# Mutating a helical minibinder against Csm2

The binder covers a mostly helical surface of Csm2, a CRISPR system Cms protein from Fervidobacterium thailandense. Small alanines and exposed tyrosines lie along this surface, bordered by charged side chains.

Target sequence: MVEKLDKIEKEVETVLNIGNCDPDGSGMIQVADKYASKTARNVTTTQIRKVFNQISKLAPGNSNCKYSLNMILVNFIYNSKRHSYPPGFTNFIVSLIKRTVESGKDEVRRFKDFFEAYLAYHKYHRGK

Starting binder, 75 residues: SAREERLAQLRFDIRLDKRAIQYAEDHLAKSLAASRARGGVTPAARKEQRELRKFIRETKAELRQLQRRYREVAS

Predicted complex (target, then binder):
């Protein structure tokens, strides 16, 4: 349990570029590819599109970002339970959203970039 | 409006396909560079490169179709 939490926390920090740990985005892309590969069969393109549409509407720095992120979190948890998403993926996304809620506009921008990369790799992995 | 919602969905799909192509082309370039550095192409690398090329070709075709559809709806 503790070892899985440490790994997820490092992945979240990489995706959000905490402390400028991933300035060129290559770590974020690797995390996106990893989770896209693990979820290619269990998470459908339709489900991902719905979540991405909500995320695409986030405006970094807008006063309603925290509310919008919390609504995305609630909807994701509901869909994760409804469609039995892999627990590792669910735990990662929940942690990522919660950390983004407590963060600023740069982290919101990275959050949006991550989901774009994830969706792109998800499309690739479903097609191979 | 329904028309505006359809155009927004097409713009989203077009952006996604462009990004998927970009990521796959970058991935292919790295795989090719690794093969050159190794001095040869392993069977696993060859399969990966073939799959990436196929995905890029097919997604580019899809992108052209989406762009045509966008123009039709926008007219």
């Amino acid at each position: 349990m503790v070892e899985k939490l440490d790994k997820i926390e490092k992945e979240v920090e990489t995706v959000l570029n905490i402390g400028n740990c991933d300035p060129d985005g290559s770590g974020m892309i690797q995390v996106a590819d990893k989770y896209a590969s693990k979820t290619a069969r269990n998470v459908t393109t339709t489900q991902i599109r719905k979540v991405f549409n909500q995320i695409s509407k986030l405006a970094p720095g807008n006063s309603n970002c925290k509310y919008s992120l919390n609504m995305i979190l609630v909807n994701f948890i509901y869909n994760s339970k409804r469609h039995s998403y892999p627990p590792g993926f669910t735990n990662f996304i929940v942690s990522l959203i919660k950390r983004t809620v407590e963060s600023g506009k740069d982290e919101v921008r990275r959050f949006k970039d991550f989901f774009e990369a994830y969706l792109a790799y998800h499309k690739y992995h479903r097609g191979k | 409006s329904a028309r505006e919602e359809r155009l927004a969905q097409l713009r989203f799909d077009i952006r996604l396909d462009k990004r998927a192509i970009q990521y796959a082309e970058d991935h292919l370039a790295k795989s090719l560079a690794a093969s050159r550095a190794r001095g040869g192409v392993t069977p696993a690398a060859r399969k990966e490169q073939r799959e990436l090329r196929k995905f890029i070709r097919e997604t580019k075709a899809e992108l052209r179709q989406l762009q045509r559809r966008y123009r039709e709806v926008a007219s």

All structures and effects on binding described here come from computation, with none measured in the laboratory. Each mutant is compared with the parent, the best design up to that point.

## The contact faces of both helices

What do D13Y and F55L do together? Binder D13, on helix 1, forms a salt bridge with target R49, while F55, on helix 2, rests against target K123 and Y124.

Prediction: The modelled interface deteriorates sharply, leaving no reliable placement for the binder. Tyrosine removes a charge partner for R49 and leucine offers less surface than phenylalanine, so either could be responsible.

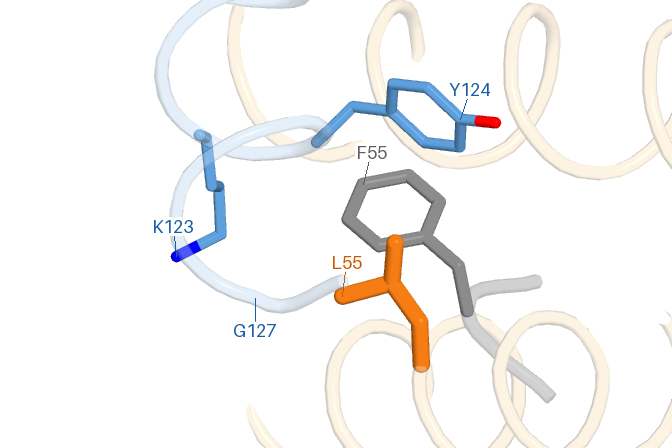
F55L beside target K123, Y124 and G127, with the old side chain gray, the new one orange and target residues blue. In every panel, a dashed line is a polar contact in that particular model; the text goes by what most predictions agree on, which may be fewer bonds.

How does Q9R fare with F55Q? Binder Q9 only grazes target R49 and N53, and F55 lies against target K123 and Y124.

Prediction: Predicted affinity falls steeply, and the binding mode becomes uncertain. Arginine may repel R49, or glutamine may be too polar for the packing at position 55.

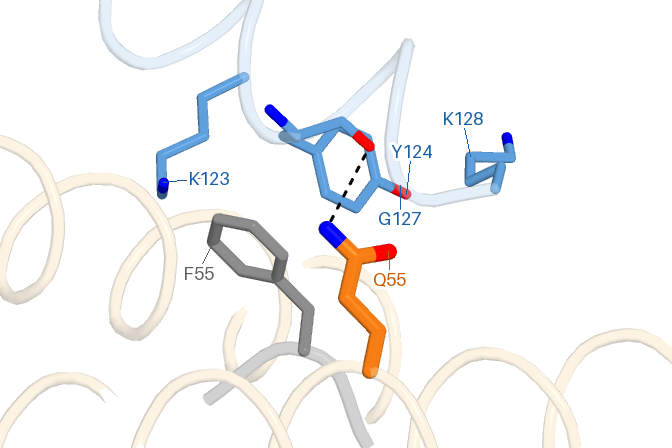
F55Q with target K123, Y124, G127 and K128.

What happens with E62W, where the binder's helix 2 glutamate pairs with target K123?

Prediction: This mutant is expected to be a much weaker binder. Tryptophan hardly reaches K123 and cannot balance its charge. With only one mutation involved, the lost salt bridge is the likely explanation.

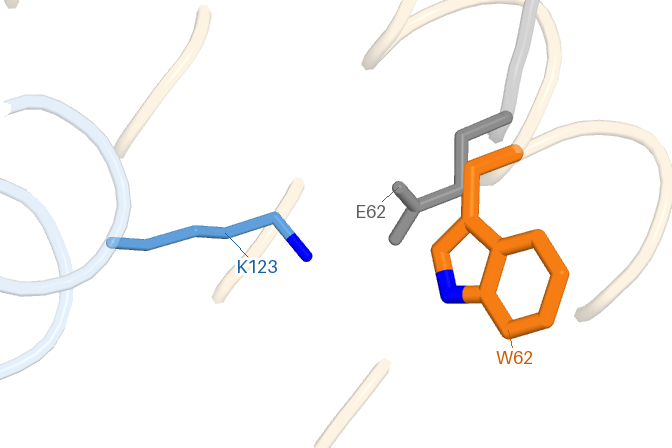
E62W next to target K123.

What about Q9M with L52E? Binder Q9 lies at the fringe of target R49 and N53, while L52 on helix 2 leans on target Y124.

Prediction: The modelled interface deteriorates badly, and no dependable pose emerges. A carboxylate probably suits the Y124 ring poorly, although Q9M may contribute too.

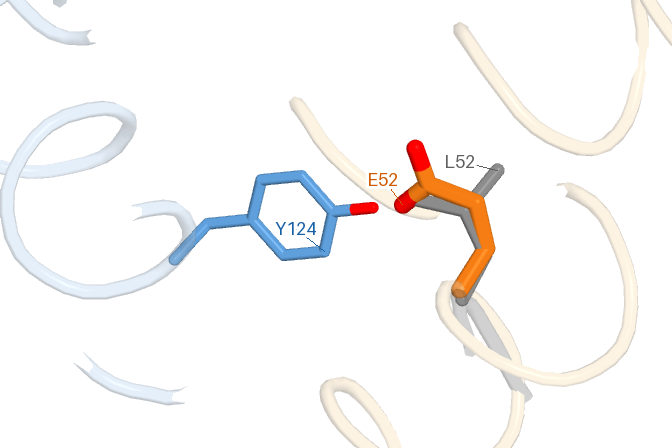
L52E near target Y124, with the mutant overlaid on the parent's pose.

## Helix 1 and the surface around target A120

What is the effect of Y23D? Binder Y23 spreads across target I29, A117, A120 and Y121.

Prediction: There is a large fall in predicted affinity, and the binder has no convincing position. Short, charged aspartate is presumably costly to bury against this largely nonpolar patch.

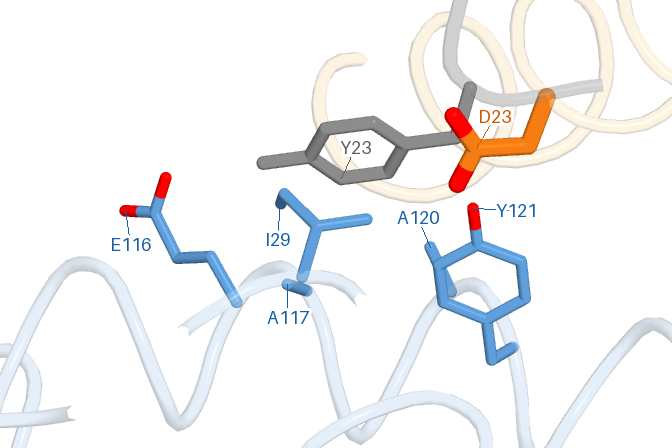
Y23D among target I29, E116, A117, A120 and Y121.

How do Y23I and F55W combine? Binder Y23 covers that same patch, and F55 meets target K123 and Y124.

Prediction: Predicted affinity holds about level. I23 contacts target A120, Y121 and Y124, and W55 contacts Y124 and G127. Binder L16 and A20 also reach K123, and A24 reaches Y124. Both mutations could be neutral, or their effects could cancel.

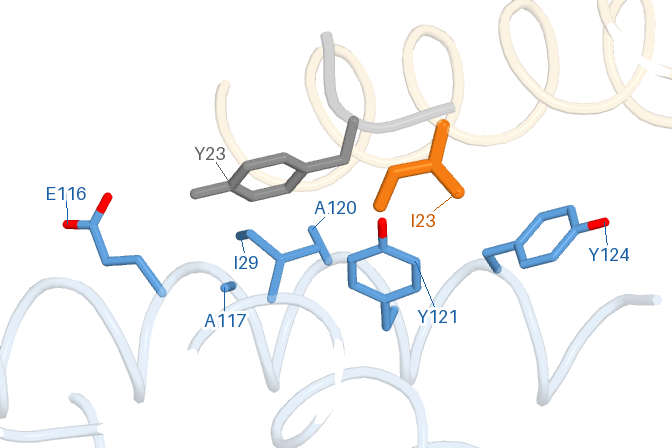
Y23I with target I29, E116, A117, A120, Y121 and Y124.

What does Y23I do alone, replacing the ring that touches target I29, A117, A120 and Y121?

Prediction: The modelled interface improves, and this mutant becomes the parent. I23 again sits against A120, Y121 and Y124. Binder E5 gains a salt bridge with target K57, and L16 and A20 meet K123, while A20 leaves A120 and F55 leaves K123. A compact hydrophobic side chain may let the helix settle better. The comparison also suggests that F55W offset this benefit in the previous mutant.

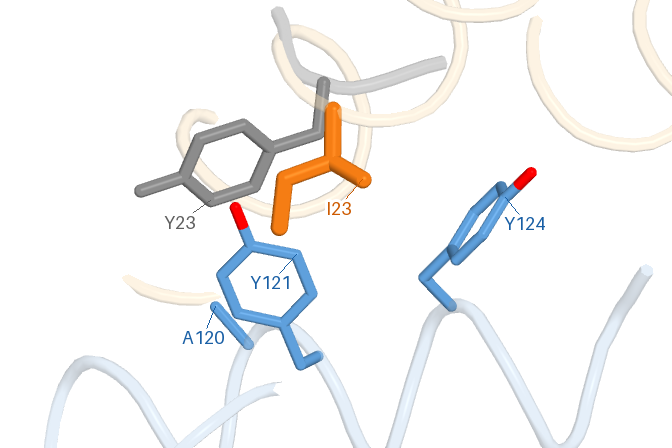
Y23I against target A120, Y121 and Y124, with the old binder overlaid on the new pose.

What follows from L16V and A24L? Binder L16 contacts target L119, A120 and K123, and A24 contacts Y124.

Prediction: The mutant is expected to be a weaker binder. V16 keeps only L119, and L24 lies against A120 and Y121. Binder A20 trades K123 for A120, I23 trades Y124 for A117, and the E5 salt bridge disappears. Valine's shorter reach is a plausible cause, but leucine at 24 could also disturb the fit.

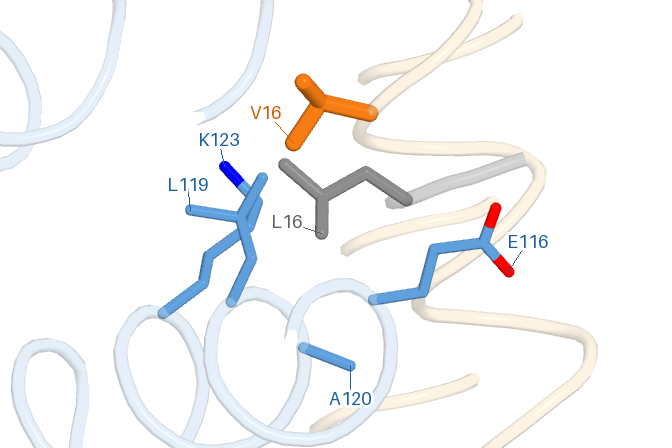
L16V near target E116, L119, A120 and K123.

## Around target Y121 and Y124

How does A24Y work alongside F55V? In the parent, binder A24 touches target Y124 from helix 1, and F55 touches Y124 and G127 from helix 2.

Prediction: Predicted affinity rises, and both mutations are carried forward. Y24 hydrogen-bonds to the backbone of target A120 and presses against A120 and Y124, while V55 retains Y124. The pose shifts: binder F12 moves from target L119 to S56, A20 takes up A120 as L16 leaves it, I23 gains A117, and E5 loses K57. The smaller valine may make room for the tyrosine, though neither mutation is tested alone.

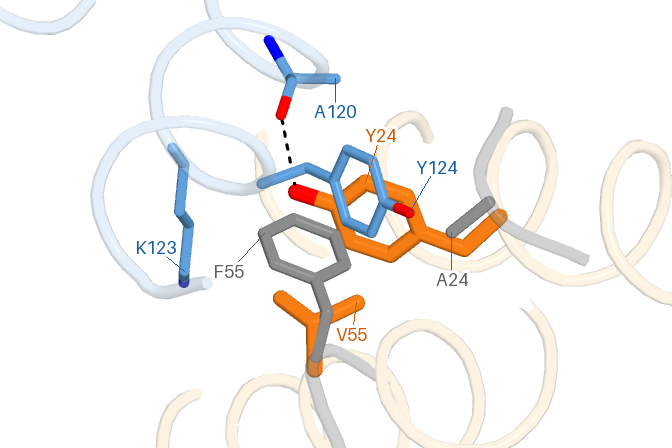
A24Y and F55V around target A120, K123 and Y124, with the old binder overlaid on the new pose.

What comes of H27Y with E48V? Binder H27 hydrogen-bonds to target Y121, and E48 just brushes Y124.

Prediction: A far weaker binder is expected, with no trustworthy pose. The longer tyrosine may be unable to reproduce histidine's hydrogen bond, but losing the charge at 48 could matter as well.

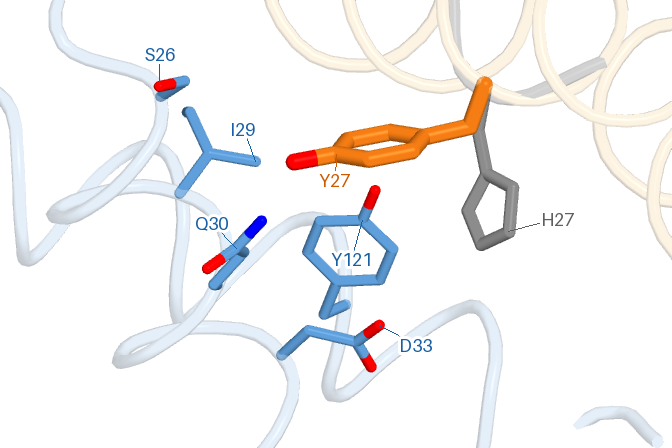
H27Y near target S26, I29, Q30, D33 and Y121, with the mutant overlaid on the parent's pose.

What about E51Q and L52M on helix 2? Binder E51 lies against target Y124 and K128, and L52 against Y124.

Prediction: The modelled interface is essentially unchanged, and the parent stays. Both new side chains keep the same partners. Position 51 apparently can do without a charge, and methionine seems an adequate hydrophobic substitute at 52.

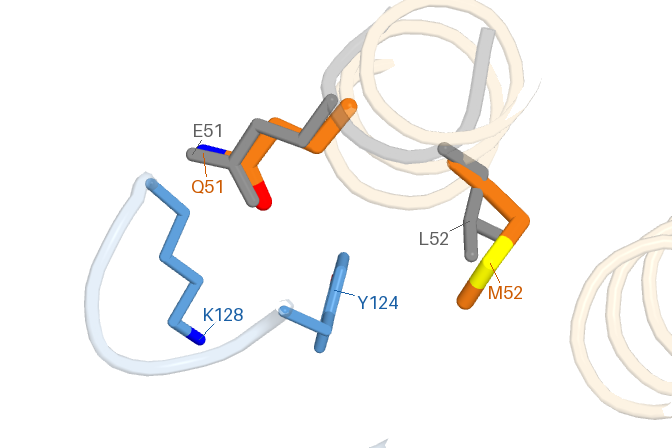
E51Q and L52M beside target Y124 and K128.

How does the binder respond to Y24F and E48D? Its Y24 contacts target A120 and Y124 and bonds to the A120 backbone, while E48 skims Y124.

Prediction: Predicted affinity falls a long way. F24 contacts A120, Y121 and Y124 but has no hydroxyl for the hydrogen bond, and D48 only skims Y124 and K128. Binder D17 and T59 also lose their salt bridge and hydrogen bond, respectively, to target K123. The hydroxyl may hold the helices in position, although an effect of E48D cannot be excluded.

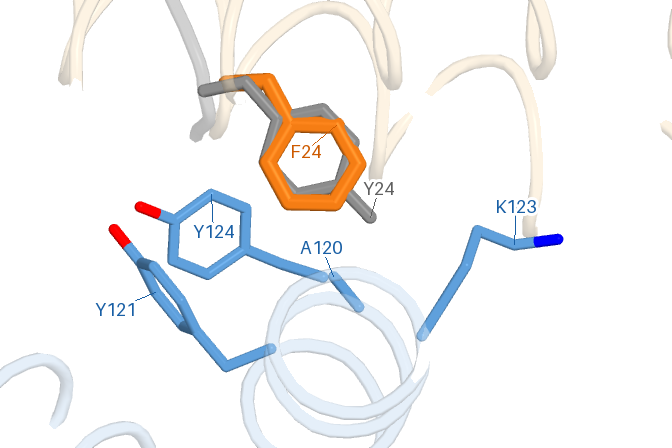
Y24F with target A120, Y121, K123 and Y124.

## The charged rim

What does R6E do, given that binder R6 has no lasting contact with the target?

Prediction: Predicted affinity stays much the same, and the mutation is not kept. E6 finds no stable partner either, which probably explains why reversing the charge matters so little.

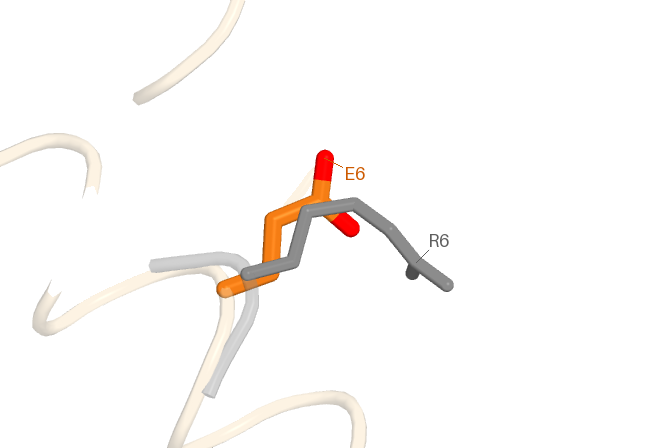
R6E, with no target residue near enough to be drawn.

What happens with D17Q and K54Q? Binder D17 forms a salt bridge with target K123, and K54 makes glancing contact with G127.

Prediction: The mutant is expected to bind about as well as the parent, which is retained. Q17 hydrogen-bonds to K123, while Q54 has no persistent target contact. A neutral polar partner for the lysine seems sufficient at 17.

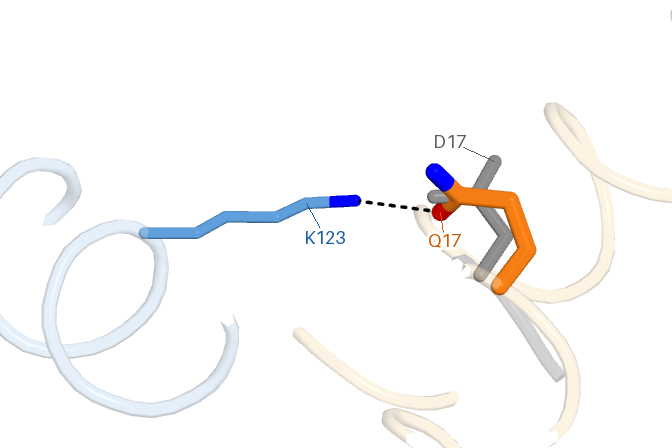
D17Q next to target K123.

How do R15Y and L16W fare? Binder R15 pairs with target E116, and L16 rests on E116 and L119.

Prediction: The modelled interface deteriorates greatly. Y15 hydrogen-bonds to E116, and W16 contacts S56, E116 and L119. Binder F12 gains target N53 and I23 gains A120, but D17 loses its salt bridge to K123, and T59 touches that lysine without its former hydrogen bond. The bulky rings may displace the binder, though their separate effects are unknown.

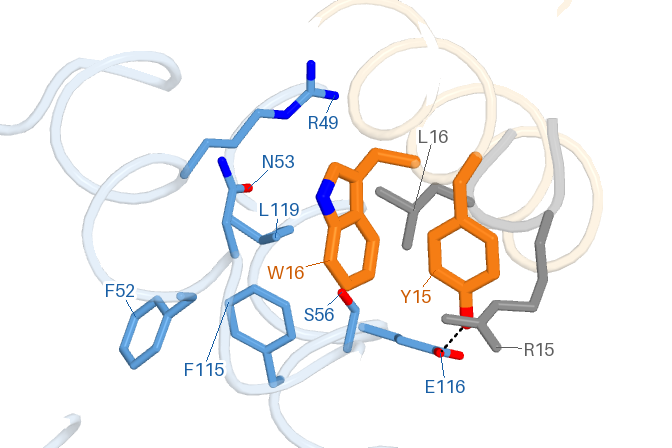
L16W and R15Y among target R49, F52, N53, S56, F115, E116 and L119.

What results from R15H with E51D? Binder R15 forms a salt bridge with target E116, and E51 lies against Y124 and K128.

Prediction: This mutant is expected to be a stronger binder, and both mutations are kept. H15 hydrogen-bonds to E116, D51 keeps the same neighbors, and binder K54 gains a hydrogen bond to the backbone of target G127. That bond may help, but the contacts do not reveal which mutation brings the gain.

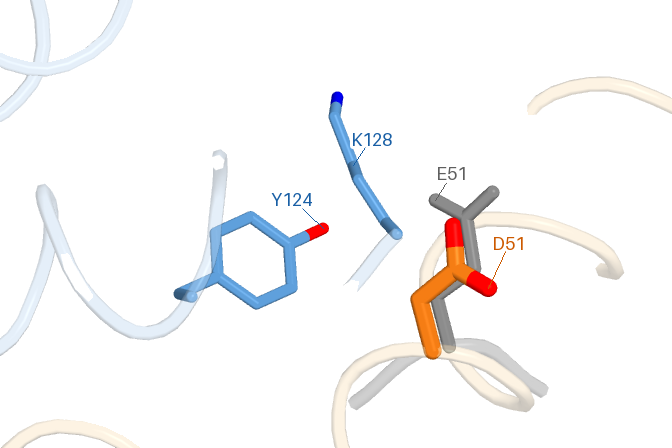
E51D beside target Y124 and K128.

## What this surface asks of a binder

The best design carries R15H, Y23I, A24Y, E51D and F55V. Its predicted affinity is far above that of the starting binder, and its interface is modelled with confidence.

Final sequence: SAREERLAQLRFDIHLDKRAIQIYEDHLAKSLAASRARGGVTPAARKEQRDLRKVIRETKAELRQLQRRYREVAS

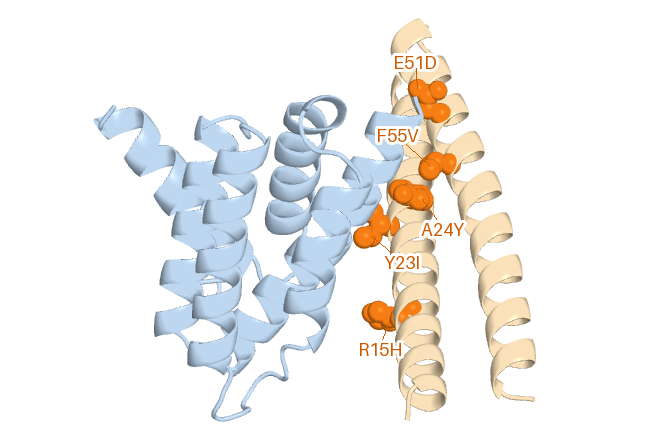
The final complex, with the target pale blue, the binder pale orange and side chains that differ from the start shown as orange spheres.

The predictions favor a hydrophobic center of moderate bulk. Binder F12 and L16 cover target F52, with L16 also on L119, while A20 meets A120 and I23 meets A117 and Y121. Binder Y24, L52 and V55 surround target Y124, and Y24 supplies a hydroxyl to the A120 backbone.

Around this center, they favor matched polar partners: binder D13 for target R49, H15 and R19 for E116, H27 for Y121, D51 beside K128, K54 for the G127 backbone, and T59 and E62 for K123. Binder position 6 tolerates either charge, and 17 accepts glutamine.

The clearest things to avoid, on single-mutation evidence, are aspartate at 23 and tryptophan in place of E62. Paired mutations give less certain warnings against a charge at 52, valine or tryptophan at 16, tryptophan at 55, removal of the Y24 hydroxyl, and replacement of Q9, D13, H27 or E48.